# Nanobody variants against Vulcanisaeta RNase P component 2

The nanobody covered a patch of RNase P component 2 from Vulcanisaeta where a helix lies beside a β-strand and the loop leading into it. This surface mixes leucine, alanine and valine side chains with acidic and basic ones. All structures and outcomes described here were computed, and no affinity measurement supports them.

Target sequence: MRYVILDVYPSDRVDYVLAELNNWFRLLAGKDAIGVELRVVKKYEIGRVIVGVPNPLVKYLRSAIVIVGRSNGTALVTVKVSGTMRKALAIASSVQYLFHEFQNM

Starting nanobody sequence: EVQLVESGGGLVQPGGSLTLSCAASGSIFSVYYMAWYRQAPGKKRELVAGINNKGEITYMDSVKGRFTISRDNAKNSVYLQMNSLRAEDTAVYYCAASVFFSDSDSAYWGQGTLVTVSS

Structure prediction before any mutation:
């Protein structure tokens, strides 16, 4: 499993982003995604989410992130990709939310 | 976030029917996987039926042929038609919404509606 830490702005767009990521992930992966689901490990109220994906398929999720990040009205960035859930949780709780400056406007 | 309100529970005789409804708040209802779960006293919560955003449906084995899940995205609603009810169907029924299939840990949950099947 790989664990991808994402920051989303505005923070109320997290569910929309997850839905779009799943759609693009499945389109890009084609047959490779059959019987596979993305997993939400944790959502943070600030607009951060940790998504789990099988190692062979992480490339499709990373491509989906680029595509969804180009959409109007929503900003999306990868904070880190981790090999373990414990490391992902530690990074997610310690790294400053990347859209912090937009929230203070 | 999504708020979910179940209705339609009640007391029914074996072999009877009930229709459960779940009304959802929120602007992106159509993107959610919607599901009905149930929990009988002293038992673990179990998935009864699910319907994804494309209309693909899953049932637990014991309800196949008796229960029908459906959704109406225009009304932000999901339904569970329960036919041929049995005593073992007695439980509190919960509506759930999630973005990913089988993601109960980050799902939104309703308050539940009680279904009692008793002669």
């Amino acid at each position: 499993m790989r664990y991808v830490i994402l920051d989303v702005y505005p923070s109320d767009r997290v569910d929309y982003v997850l839905a779009e990521l799943n759609n693009w992930f499945r389109l890009l992966a084609g047959k490779d995604a059959i019987g596979v689901e993305l997993r939400v490990v944790k959502k943070y109220e600030i607009g951060r989410v940790i998504v789990g994906v099988p190692n062979p398929l992480v490339k499709y999720l990373r491509s989906a992130i680029v595509i969804v990040g180009r959409s109007n009205g929503t900003a999306l960035v990868t904070v880190k990709v981790s090999g373990t859930m414990r490391k992902a949780l530690a990074i997610a709780s310690s790294v400053q939310y990347l859209f912090h400056e937009f929230q203070n406007m | 976030e999504v708020q979910l309100v179940e209705s339609g529970g009640g007391l029914v005789q074996p072999g009877g029917s009930l229709t459960l409804s779940c009304a959802a708040s929120g602007s992106i209802f159509s993107v959610y996987y919607m599901a009905w779960y149930r929990q009988a006293p002293g038992k673990k919560r179990e998935l009864v039926a699910g319907i994804n955003n494309k209309g693909e449906i899953t049932y637990m084995d014991s309800v196949k042929g008796r229960f029908t899940i459906s959704r109406d995205n225009a009304k932000n609603s999901v339904y569970l038609q329960m036919n041929s009810l049995r005593a073992e169907d007695t439980a509190v029924y919960y509506c759930a919404a999630s973005v990913f299939f089988s993601d109960s840990d980050s799902a939104y949950w309703g308050q539940g509606t009680l279904v009692t099947v008793s002669s």

In the starting model, the binder's CDR1 met the target helix, with I28 and Y32 against target D15 and V31 against target A19. From CDR3, V99 also lay on the helix, Y108 hydrogen-bonded to target D15, and F100 bridged helix and strand. Binder F101 touched target E37, while binder D103 and S106 rested on target V40. Each step was made on the best design so far, called the parent, and compared with it.

## 1. Y108→M

Replacing Y108 in CDR3 with methionine was predicted to weaken binding, and the starting design remained the parent. The tyrosine had formed a hydrogen bond to target D15, which a methionine side chain cannot donate. Losing that bond may have mattered, but the variant could not be placed reliably on the target, so its contacts were unknown.

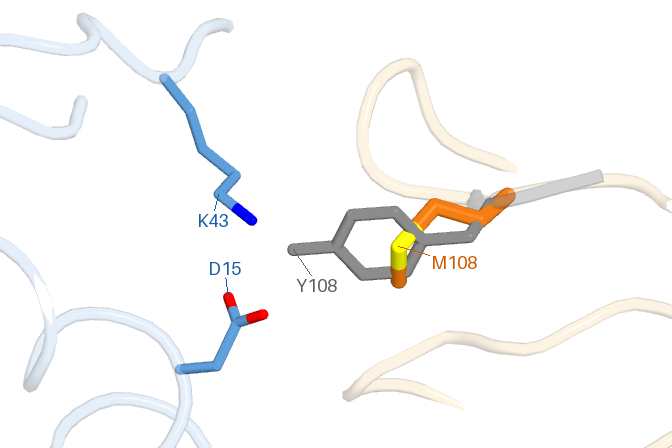
Binder Y108→M is shown with target D15 and K43, with the old side chain gray, the new one orange and target residues blue. Dashes in these pictures mark polar contacts in a single prediction; the text counts only contacts that most of the models share.

## 2. V31→I/F101→A

Together, V31→I in CDR1 and F101→A in CDR3 were predicted to stabilize the complex, and both were carried forward. The larger I31 kept valine's contact with target A19 and also reached target D15, which binder I28 no longer touched. Where F101 had leaned on target E37, alanine only grazed it. Fuller coverage of the helix may have helped, as may removing a hydrophobic ring from beside a carboxylate, but neither replacement was tested alone.

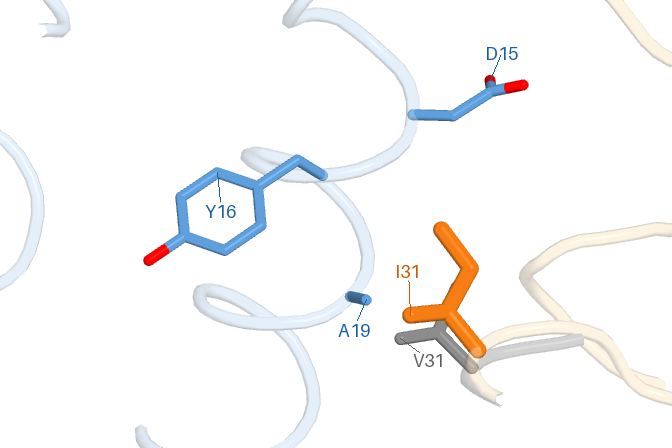
Binder V31→I is shown with target D15, Y16 and A19.

## 3. F100→Y/S106→D

The CDR3 pair F100→Y/S106→D gave a far poorer predicted binder and was dropped. In the parent, F100 sat among target L18, N22, L38, R39 and V40, and S106 lay against target V40. The variant had no dependable modelled position. A hydroxyl added to a largely nonpolar site, or a charge placed beside valine, could each be costly to strip of water, though their effects could not be separated.

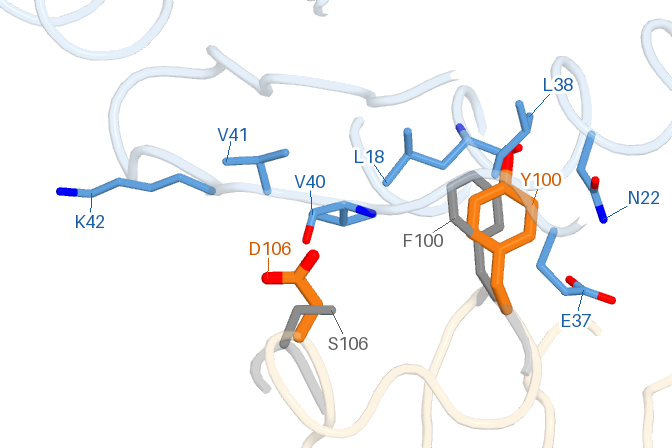
Binder F100→Y/S106→D is laid onto the parent's pose beside target L18, N22, E37, L38, V40, V41 and K42.

## 4. S104→E

With S104→E in CDR3, predicted binding was stronger, and this variant became the parent. Neither serine nor glutamate made lasting contact with the target, so the contacts did not explain the gain. An effect on loop shape or a longer-range attraction to the target's basic residues was possible.

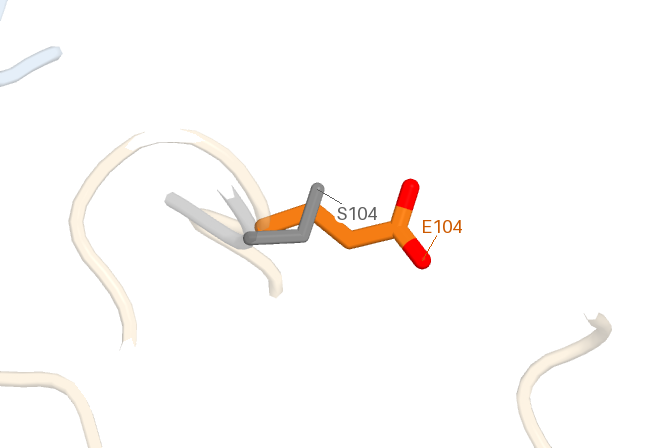
Binder S104→E is shown, with no target residue close enough to be drawn.

## 5. S102→R

The CDR3 replacement S102→R was predicted to be beneficial and was kept. Serine had no persistent partner on the target, whereas arginine brushed target R39. Two positive side chains are an unlikely source of attraction, but binder D103 also gained contact with R39. The benefit may therefore have been indirect, with the loop settling so that the aspartate lay against the target's arginine.

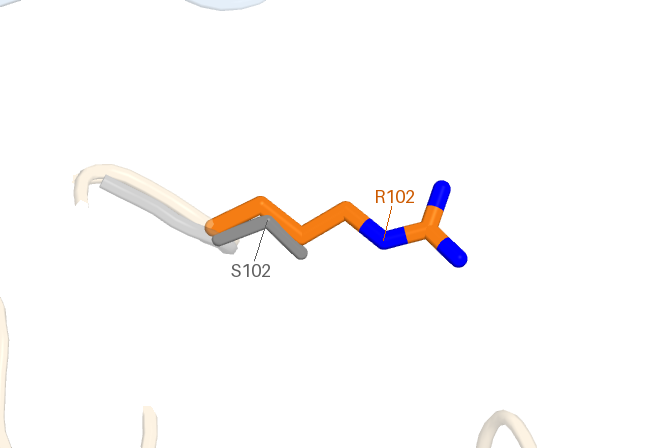
Binder S102→R is shown, with no target residue near enough to appear.

## 6. S106→W

Tryptophan in place of binder S106 was predicted to destabilize the complex, so the parent stood. Serine had touched only target V40, while tryptophan spread over V40, V41, K42 and K43 and hydrogen-bonded to the V40 backbone. Meanwhile, binder D103 lost both the hydrogen bond it made to that backbone in the parent and its contact with target R39. Binder Y108 lost a hydrogen bond to target K43. The large ring apparently displaced interactions worth more than those it added.

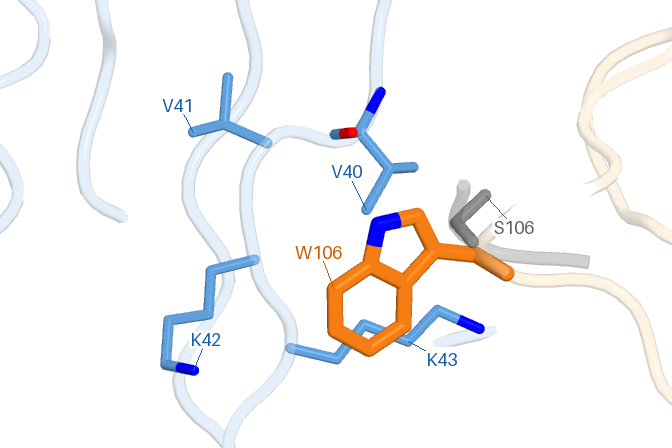
Binder S106→W is shown with target V40, V41, K42 and K43.

## 7. E104→D

Shortening binder E104 to aspartate made predicted binding weaker, and glutamate was retained. Neither residue engaged the target steadily, leaving no direct structural explanation. Since the two carry the same charge, glutamate's advantage over both serine and aspartate probably involved its reach or its backbone preferences, beyond charge alone.

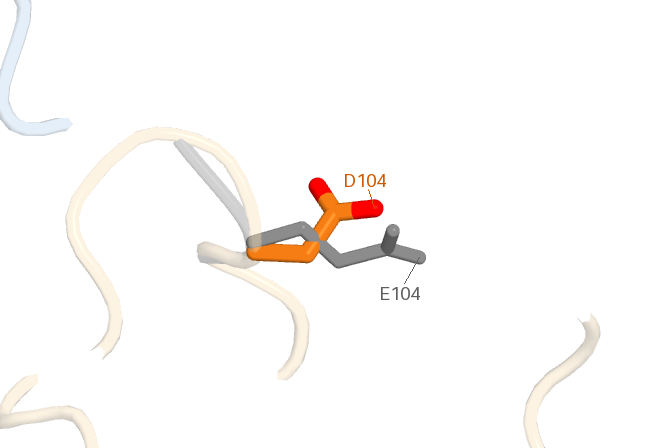
Binder E104→D is shown, with no target residue close enough to be drawn.

## 8. Y108→R

The Y108→R variant was a poorer predicted binder and was set aside. In the parent, the tyrosine hydrogen-bonded to both target D15 and K43, linking helix and strand. Arginine held no stable contact with the target, although it could in principle have paired with D15. A hydroxyl can both donate and accept hydrogen bonds, which may explain why tyrosine suited this spot between an acid and a base better than arginine or methionine.

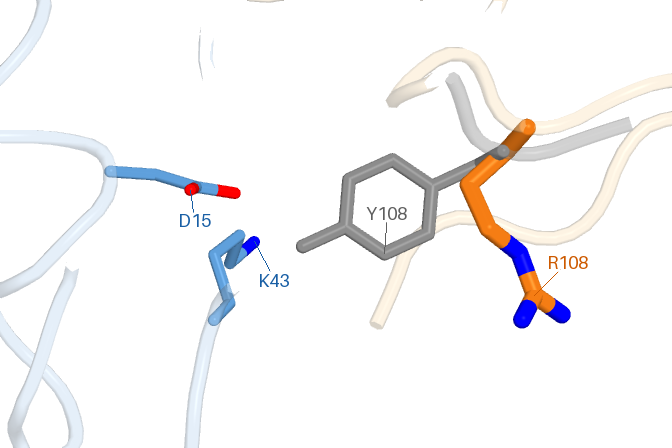
Binder Y108→R is shown with target D15 and K43.

## 9. D103→S/S106→A

Combining D103→S with S106→A in CDR3 was predicted to be strongly deleterious, and neither was kept. S103 preserved the hydrogen bond to the target V40 backbone but gave up the contact with target R39. A106 stayed on V40 and also touched target K43, while binder I31 lost target A19. Removing the negative charge beside R39 was a plausible cause, although the alanine could have contributed. Keeping the backbone bond was evidently insufficient to protect this pair.

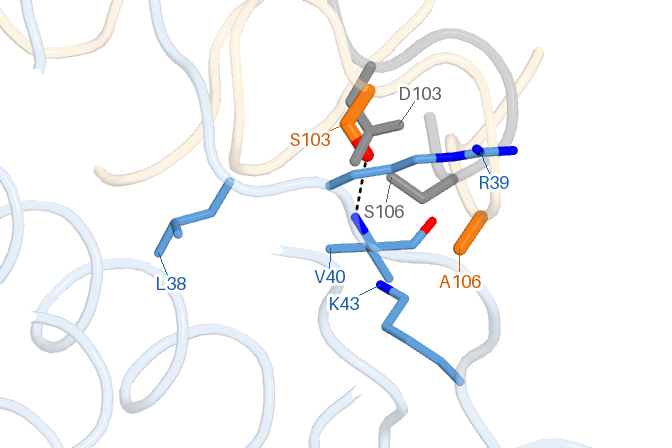
Binder D103→S/S106→A is shown with target L38, R39, V40 and K43.

## 10. I28→D/S106→Y

Predicted binding was weaker with I28→D in CDR1 and S106→Y in CDR3, leaving the parent unchanged. I28 had by now come to rest against target Y16, a contact that aspartate did not maintain. Y106 stretched along target V40 to K43, much as tryptophan had. Again binder D103 lost its hold on target R39 and the V40 backbone, and binder Y108 lost its bond to target K43. The repeated pattern suggested crowding by the ring at 106, though a cost from D28 could not be excluded.

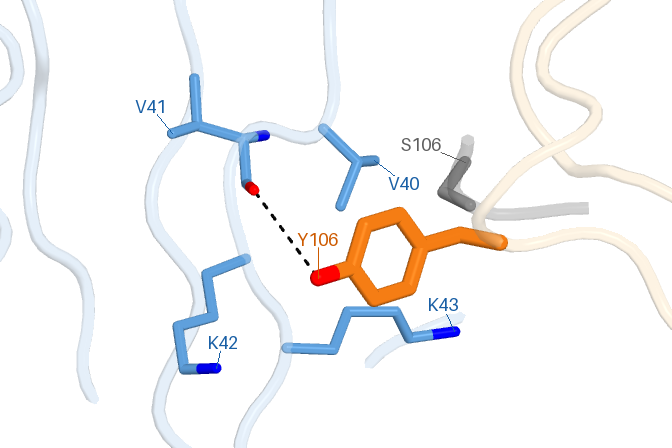
Binder S106→Y is shown with target V40, V41, K42 and K43.

## 11. D103→W

Replacing binder D103 with tryptophan was predicted to destabilize the complex greatly, so aspartate stayed. The contact with target R39 and the bond to the V40 backbone both disappeared, and tryptophan found no steady partner. Binder R102 now lay against target R39, bringing like charges together. This suggested that the aspartate both held the strand and offset the charge of the nearby arginines.

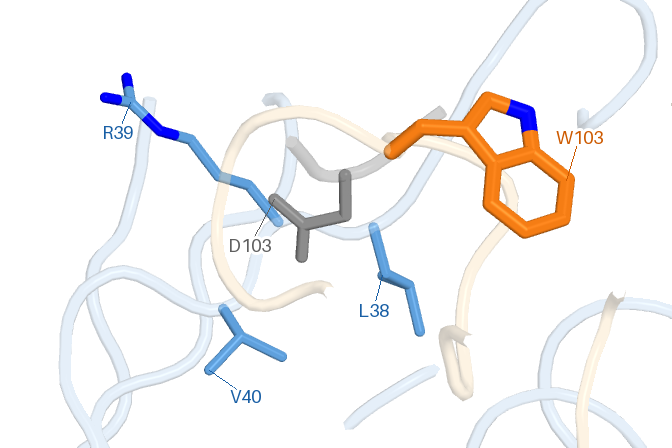
Binder D103→W is shown with target L38, R39 and V40.

## 12. S106→N

The replacement S106→N was predicted to be deleterious and was not carried forward. Asparagine kept serine's contact with target V40 and added a hydrogen bond to its backbone. Binder D103, however, lost its own bond there and its contact with target R39. Even a modestly larger side chain at 106 thus seemed to compete with D103 for the same stretch of strand.

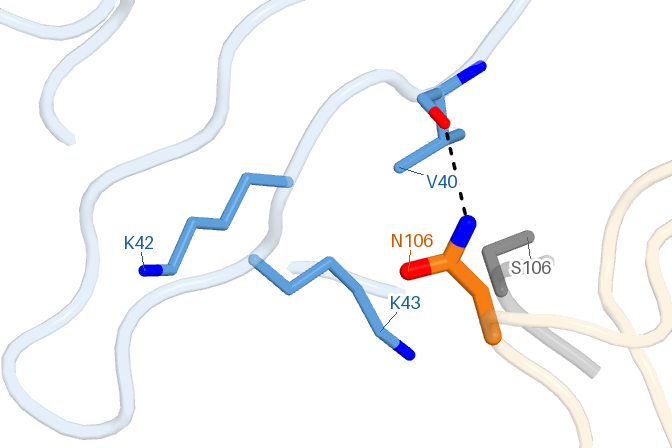
Binder S106→N is shown with target V40, K42 and K43.

## 13. I28→V

Trimming I28 in CDR1 to valine was predicted to be about neutral, and the parent kept isoleucine. The shorter side chain no longer made consistent contact with target Y16. That contact therefore appeared to contribute little, at least when another small hydrophobic residue occupied the position.

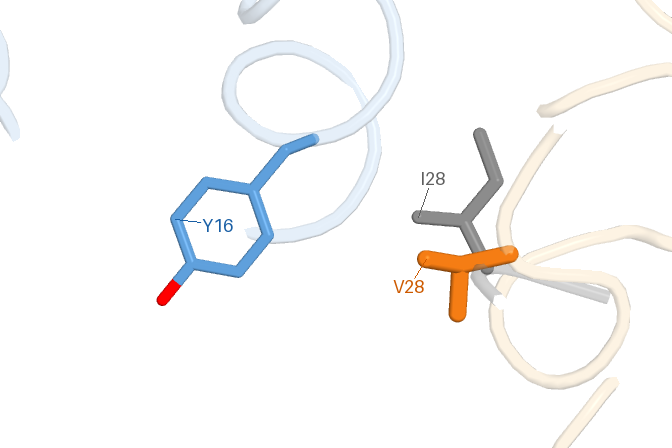
Binder I28→V is shown with target Y16.

## 14. D103→E

Lengthening binder D103 to glutamate was predicted to weaken binding, and the parent was retained. Glutamate preserved the charge, the contact with target R39 and the bond to the V40 backbone, and it also pressed against V40. No lost contact accounted for the result. The extra methylene may have made the same interactions more strained or more costly to hold in place.

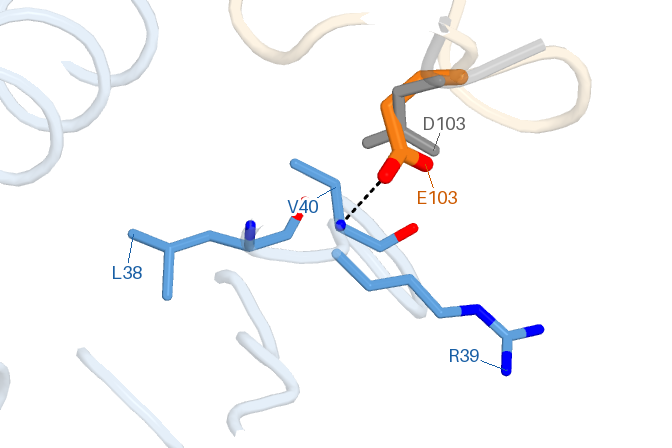
Binder D103→E is shown with target L38, R39 and V40.

## 15. D103→I

With isoleucine replacing binder D103, predicted binding was much weaker, and the variant was discarded. Isoleucine kept neither the contact with target R39 nor the bond to the V40 backbone, and binder R102 again brought its positive charge close to R39. Every variant lacking an acid at 103 suffered a large predicted loss, whereas glutamate cost less. This suggested that charge mattered most here, followed by length.

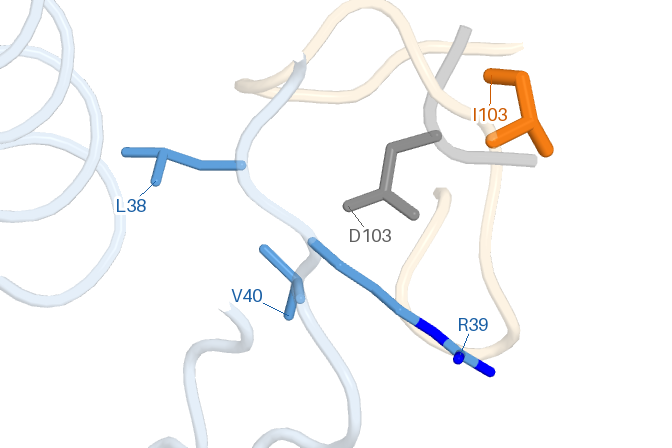
Binder D103→I is shown with target L38, R39 and V40.

## 16. V99→A

The CDR3 replacement V99→A produced a far poorer predicted binder and was not adopted. Valine had covered target D15, L18 and A19, but alanine reached only L18. Binder I31 also lost target A19, and binder D103 lost target R39. Because the losses extended to both helix and strand, V99 probably helped seat the loops as well as filling space against the helix.

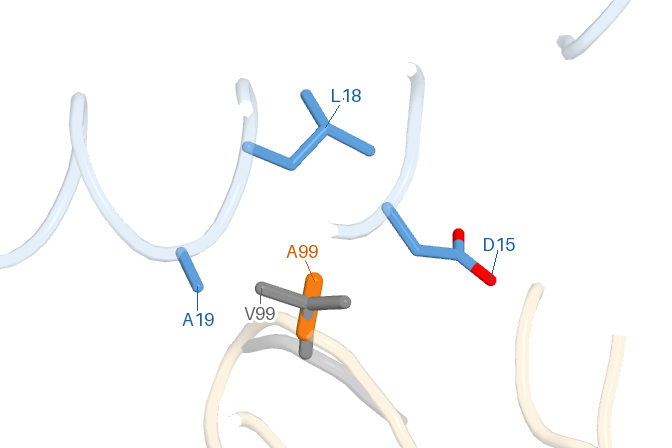
Binder V99→A is shown with target D15, L18 and A19.

## The final design

The best design overall was the parent established in step 5, carrying V31→I/F101→A/S102→R/S104→E. It was a far better predicted binder than the start, and its interface was modelled with confidence.

Final nanobody sequence: EVQLVESGGGLVQPGGSLTLSCAASGSIFSIYYMAWYRQAPGKKRELVAGINNKGEITYMDSVKGRFTISRDNAKNSVYLQMNSLRAEDTAVYYCAASVFARDEDSAYWGQGTLVTVSS

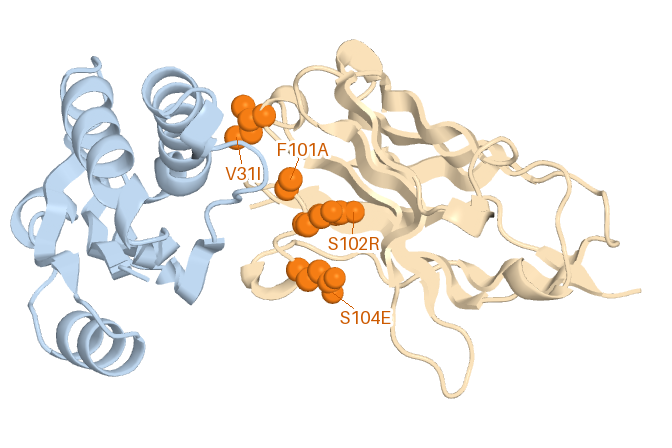
The whole final complex is shown with the target pale blue, the binder pale orange and the side chains that differ from the start as orange spheres.

## What this target wants from a binder

The predictions favored a hydrophobic center flanked by well-placed polar groups. Binder I31 and V99 covered the helix around target D15 and A19, and position 99 needed more bulk than alanine offered. Binder F100 sat between helix and strand, reaching target V51 in the final model, although its only replacement came in a pair. Binder Y32, never varied, hydrogen-bonded to target D15. Tyrosine was preferred at binder position 108, where it linked target D15 and K43.

Along the strand, the predictions favored aspartate at binder position 103, lying against target R39 and bonded to the V40 backbone, with a small serine at 106 leaving it room. Binder R102 and E104 were favored despite little or no direct contact. Position 101 accepted alanine alongside I31, and position 28 took valine about as well as isoleucine.

The models argued against removing or lengthening the acid at 103, shrinking V99, exchanging Y108 for methionine or arginine, and shortening E104. They also disfavored larger residues at 106, where added contacts with the strand came at the expense of those made by D103.